Nanobody designs against an Epsilonproteobacteria phosphoesterase

The starting design is a 112-residue nanobody that sits against its target, a phosphoesterase from Epsilonproteobacteria, using all three CDR loops and part of its framework. Every structure and binding outcome described here is computed rather than measured.

Target sequence: MKIGVLSDPHRRSDLQQAAIDTLLERGAEYLLHAGDLCIEENLRQLEAAGVPYAAVFGNNDRALHSLSDRYRIKAEPWYFKLRDLKVKMMHLPYYLSPDTDLVIYGHTHRFAAEMKGKTLFLNPGEICAREKPLSECVLLEQEAERWIVHRLYRDPGEKEWQEESIEFNGELGMEN

Starting design: EVQLVESGGGLVQAGGSLRLSCVASGITLSSTLMAWYRQPPGNERDWVATIYGDKIFYADSVKGRFTVSRDNAKNTLYLQMNSLEPEDTATYYCWDVDRNIWGQGTLVTVSS

Numbering is sequential along each chain, not by an antibody scheme, and residues belong to the binder unless marked as the target's. In CDR1, L33 rests on target P93. In CDR2, Y52 lies against target L92, while T50 and F57 meet target Y94. CDR3 reaches target H107 and R110. From the framework, W47 covers target Y95 and L96, R45 makes a backbone hydrogen bond to target K116, and E44 sits near the like-charged target E114.

The first design combines T50->Y, Y52->F, F57->I and N100->W, and is a far poorer predicted binder than the start. T50 originally hydrogen-bonds to the backbone of target Y94, and N100 in CDR3 leans on target R110. Large rings may fit badly at these sites, but the variant has no reliable placement from which to read new contacts.

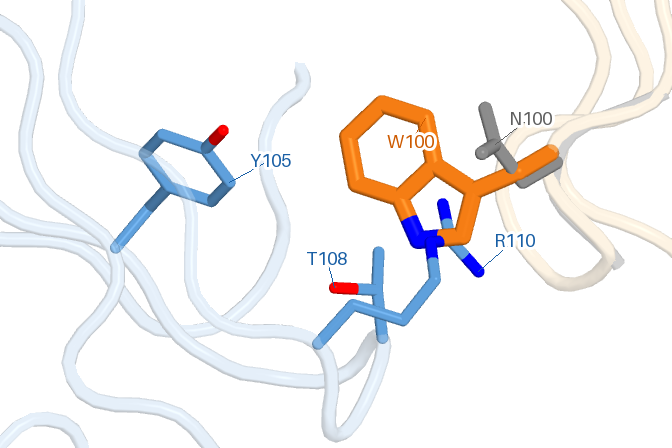
N100->W near target Y105, T108 and R110, with the old side chain gray, the new one orange and target residues blue. These views use one predicted model apiece and draw its polar contacts as dashes; a bond that most other predictions lack is treated as absent in the text.

With L33->F, Y58->F, D98->S and N100->K, the design is strongly disfavored by the calculation. Its binding mode is uncertain. Serine may be too short to keep the hydrogen bond from D98 in CDR3 to target H107, and lysine would bring positive charge toward target R110.

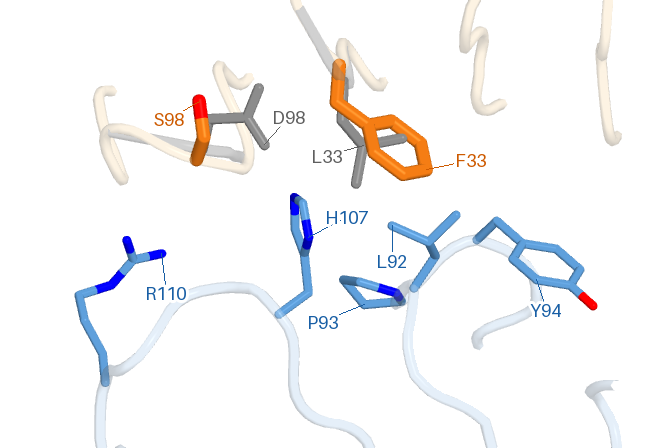
L33->F and D98->S with target L92, P93, Y94, H107 and R110.

The swaps T32->K, Y52->L, D98->L and N100->G give a much poorer predicted binder, with no settled pose. T32 has no stable target contact to lose. The other swaps remove the ring against target L92, the carboxylate bonded to target H107 and the side chain against target R110, and any of these could matter.

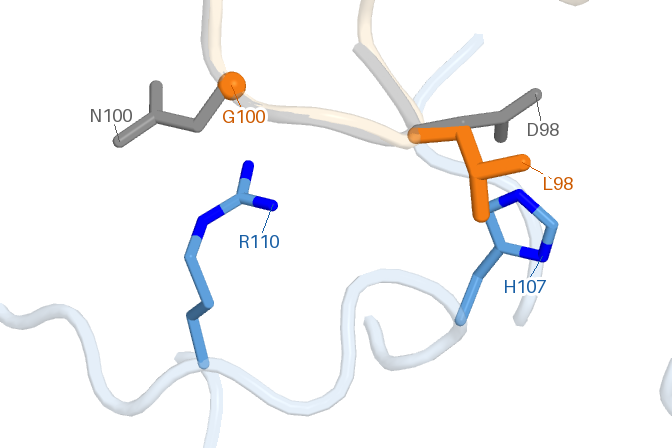
D98->L and N100->G beside target H107 and R110.

Together, S31->L, D54->S, F57->D and N100->G are heavily disfavored. S31 and D54 make no consistent contact in the starting design, whereas F57 lies on target Y94. A charged aspartate may suit that aromatic neighbor poorly, though the new contacts are unresolved and no swap is isolated.

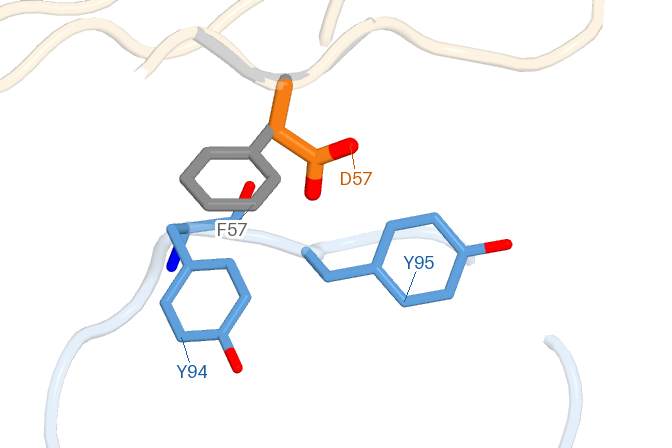
F57->D next to target Y94 and Y95.

On its own, L33->V makes a poorer predicted binder. Valine is still hydrophobic but has a shorter reach than leucine, so in this setting it may cover target P93 less well. The calculation cannot place this design confidently.

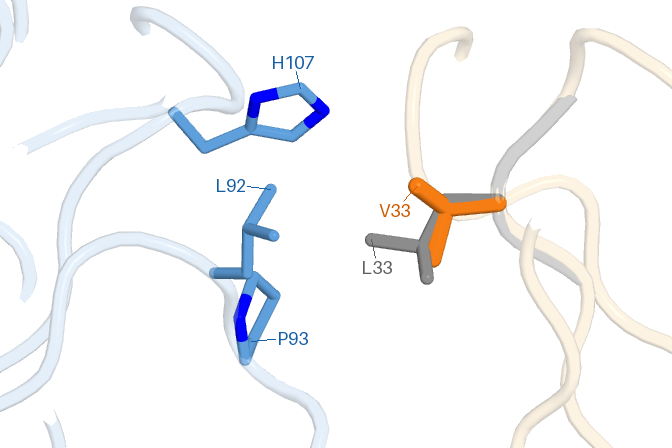
L33->V with target L92, P93 and H107.

At the same position, L33->Q is strongly disfavored. No clear pose emerges. A plausible reason is that the nonpolar ring of target P93, a good partner for leucine, offers glutamine's amide nothing to replace its hydrogen bonds with water.

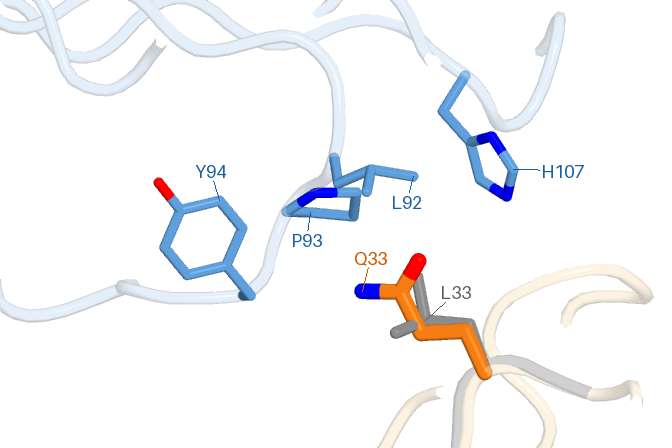
L33->Q with target L92, P93, Y94 and H107.

A design carrying F57->V, Y58->F, D98->R and N100->V is a far poorer predicted binder, and its placement is unclear. Y58 only grazes target Y95, but the other original residues engage target Y94, H107 and R110. Reversing the charge at 98 could both break the bond to target H107 and repel target R110.

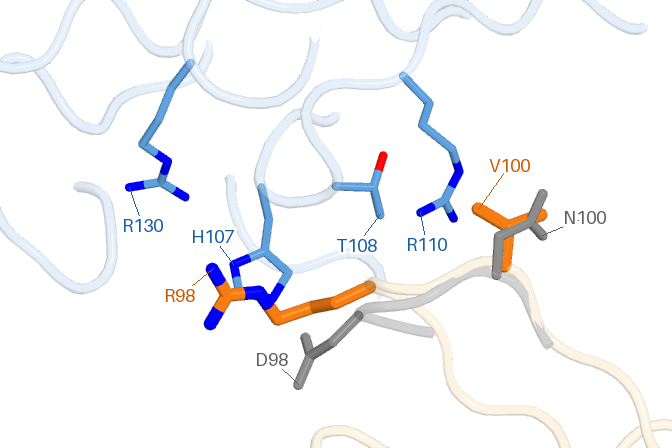
D98->R and N100->V among target H107, T108, R110 and R130.

The single CDR3 swap R99->K is disfavored by the calculation. Arginine only brushes target R110, and lysine keeps its charge, yet the pose becomes uncertain. The contacts do not explain this result.

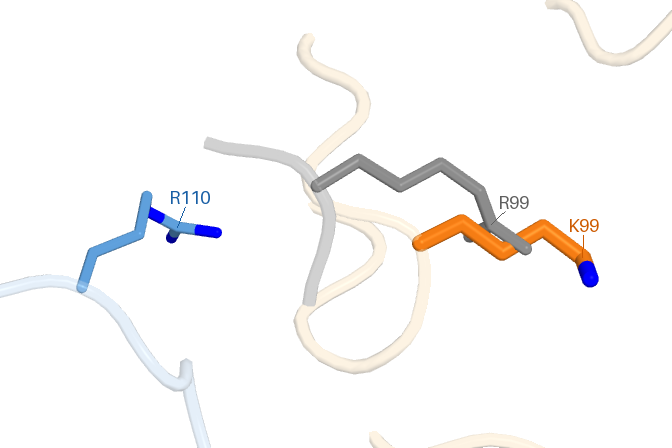
R99->K near target R110.

Reversing that charge with R99->E gives a poorer predicted binder, again without a dependable pose. Glutamate could in principle attract target R110. Since replacements of either charge fall behind arginine, charge alone is unlikely to be the cause.

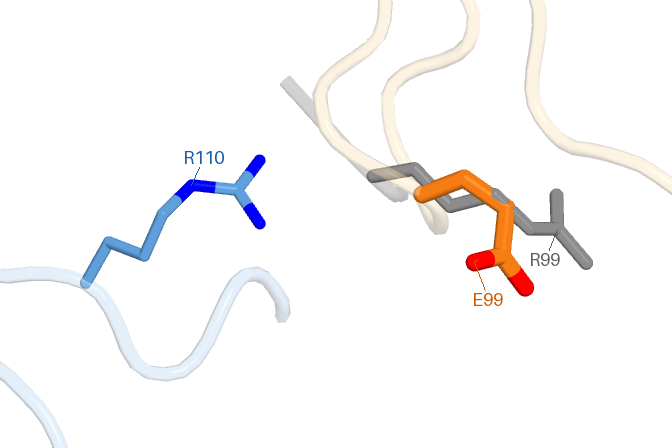
R99->E near target R110.

The combination of I29 for L29 and three further swaps, written L29->I, T32->S, L33->V and V97->I, is a better predicted binder and becomes the working design. Positions 29 and 32 have no steady contact before or after. The nanobody shifts, and V33 only skims target L92 and Y94. Where V97 in CDR3 makes a backbone hydrogen bond to target R110, I97 makes one to target H107 and nestles against target L92, P93 and Y94.

Elsewhere, Y52 gains a hydrogen bond to target E76 and contact with target Y94, and W95 meets target P93. The links from R45, D98 and N100 to target K116, H107 and R110, respectively, are lost. Isoleucine's extra carbon may compensate for the shorter residue at 33, which would explain why L33->V fares differently alone, but no single swap can be credited. All four are carried forward.

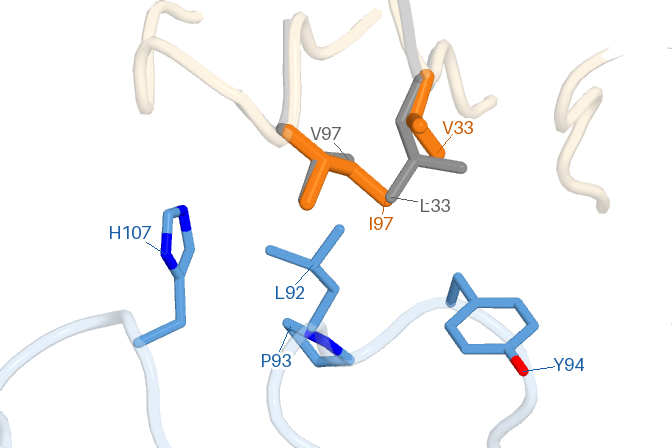
V97->I and L33->V with target L92, P93, Y94 and H107.

Adding Y52->F, F57->L, I97->F and D98->G to the working design is strongly disfavored. Phenylalanine at 52 lacks the hydroxyl that can bond to target E76, and position 57 loses its ring against target Y94 and Y95. A ring at 97 may also crowd target P93, although there is no firm pose to confirm it.

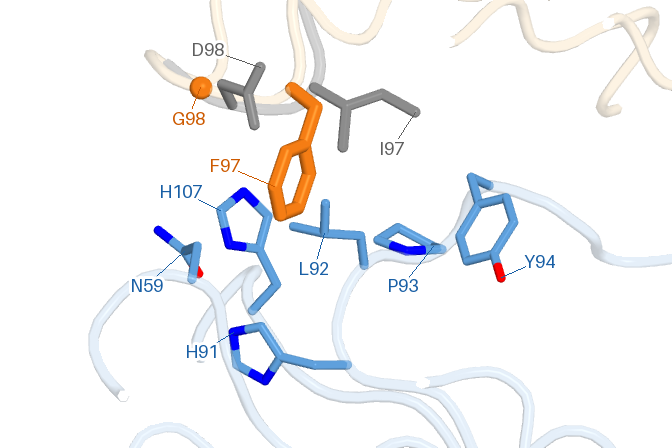
I97->F and D98->G with target N59, H91, L92, P93, Y94 and H107.

Four leucine swaps, V33->L, Y52->L, I97->L and D98->L, yield a much poorer predicted binder with an ill-defined interface. Leucine cannot supply the side-chain hydrogen bond from 52 to target E76, and its branching may fit target L92, P93 and Y94 less well than that of I97. Restoring L33 does not rescue the combination.

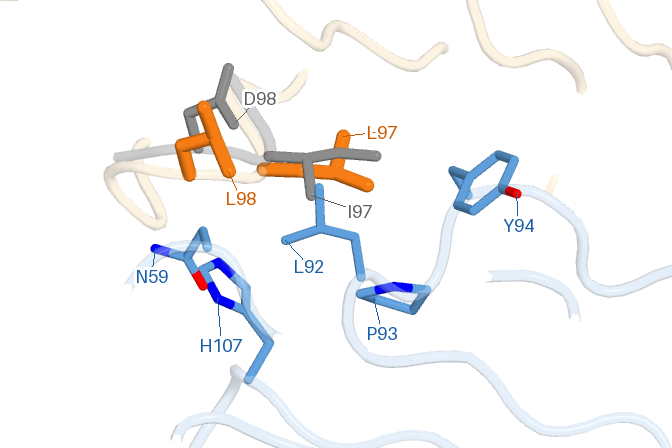
I97->L and D98->L with target N59, L92, P93, Y94 and H107.

The single CDR2 swap F57->G is strongly favored by the calculation and joins the working design. Phenylalanine lies against target Y94 and Y95, whereas glycine hardly reaches target Y94, and the nanobody shifts again. K55 forms a salt bridge with target E76, E44 forms one with target K116, and R45 regains its backbone hydrogen bond to that lysine. V33 and I97 now both rest on target P93, D98 bonds to target H107, and I97 and D98 make backbone hydrogen bonds to target R110.

In exchange, T50 loses its hydrogen bond to the backbone of target Y94, and Y52 gives up target E76 and Y94. Removing the side chain, or adding glycine's flexibility, may allow a seating with better charge pairing. Earlier replacements at 57 all keep a side chain and come with other swaps, so they do not test this idea.

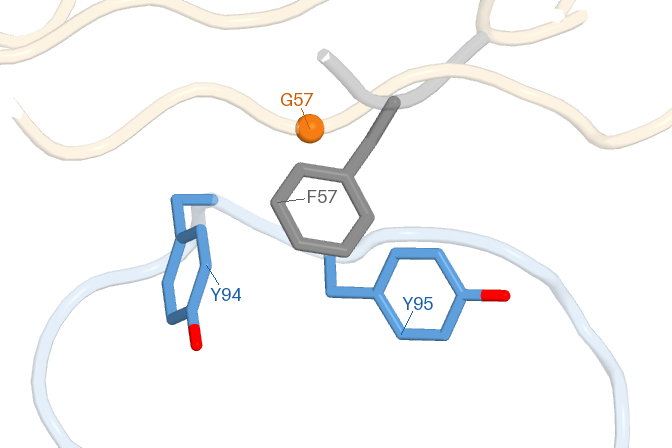
F57->G next to target Y94 and Y95.

Changing CDR2 with T50->V, G57->N, Y58->W and A59->V produces a far poorer predicted binder than the working design. Valine removes the hydroxyl of T50 beside target Y94, and the other swaps enlarge residues that touch the target lightly or not steadily. The added bulk may obstruct the new seating, but the variant's contacts are undetermined.

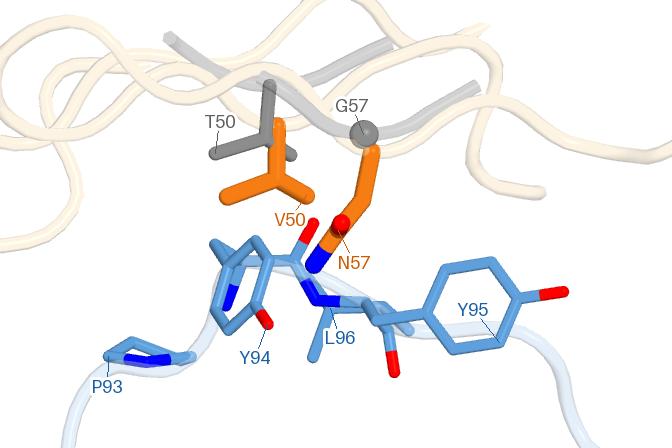
T50->V and G57->N with target P93, Y94, Y95 and L96.

The set V33->R, G57->V, I97->V and D98->F is heavily disfavored and finds no convincing pose. It places a charge by nonpolar target P93, trims the residue at 97 on that same proline, restores a side chain at 57 and removes the carboxylate bonded to target H107. These possible costs cannot be separated.

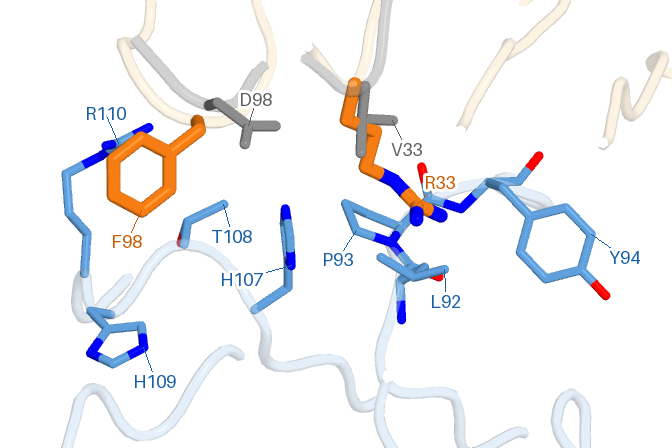
D98->F and V33->R with target L92, P93, Y94, H107, T108, H109 and R110.

With I97->W alone, the design is a much poorer predicted binder. Isoleucine fits against target P93 while making a backbone hydrogen bond to target R110. Tryptophan is probably too bulky to preserve that arrangement, and no trustworthy alternative appears.

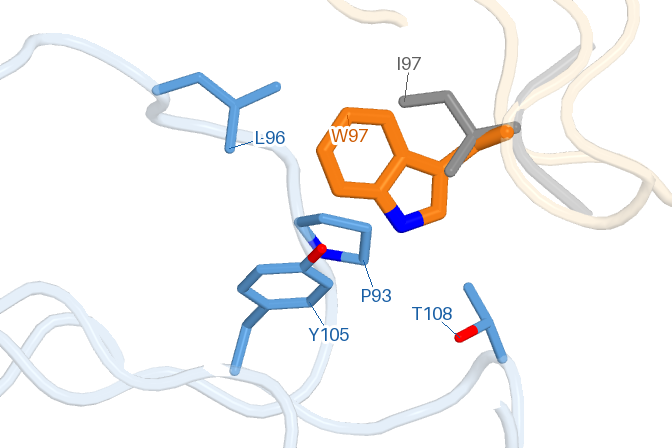
I97->W among target P93, L96, Y105 and T108.

The best design overall carries L29->I, T32->S, L33->V, F57->G and V97->I. It is a far better predicted binder than the start, with a confidently modelled interface.

Final design: EVQLVESGGGLVQAGGSLRLSCVASGITISSSVMAWYRQPPGNERDWVATIYGDKIGYADSVKGRFTVSRDNAKNTLYLQMNSLEPEDTATYYCWDIDRNIWGQGTLVTVSS

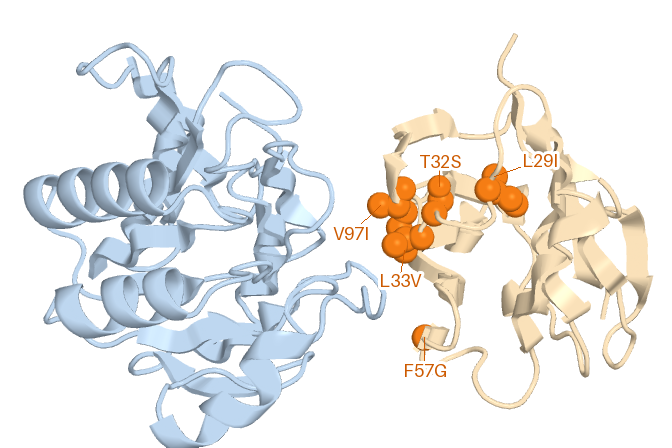
The whole final complex, with the target pale blue, the binder pale orange and side chains that differ from the start as orange spheres.

The predictions favor a binder that covers the target loop from L92 to S97 with nonpolar and aromatic surface. Compact, branched V33 and I97 share target P93, although valine at 33 is favored only alongside other swaps. Y52 meets target L92, T50 meets target Y94, Y37 rests on target L96, and W47 spans target Y95 to S97. Polar contacts surround this patch: K55 pairs with target E76, acidic E44 and D46 pair with target K116, and D98 bonds to target H107, with backbone hydrogen bonds to target R110 and K116. Glycine at 57 is the one swap with an isolated predicted benefit, apparently by permitting this seating.

The calculation disfavors glutamine at 33, tryptophan at 97, and lysine or glutamate in place of R99. Every design that replaces Y52, D98 or N100, or puts a side chain back at 57, is also disfavored, though always with other swaps present, so keeping those residues is a precaution and not a demonstrated requirement.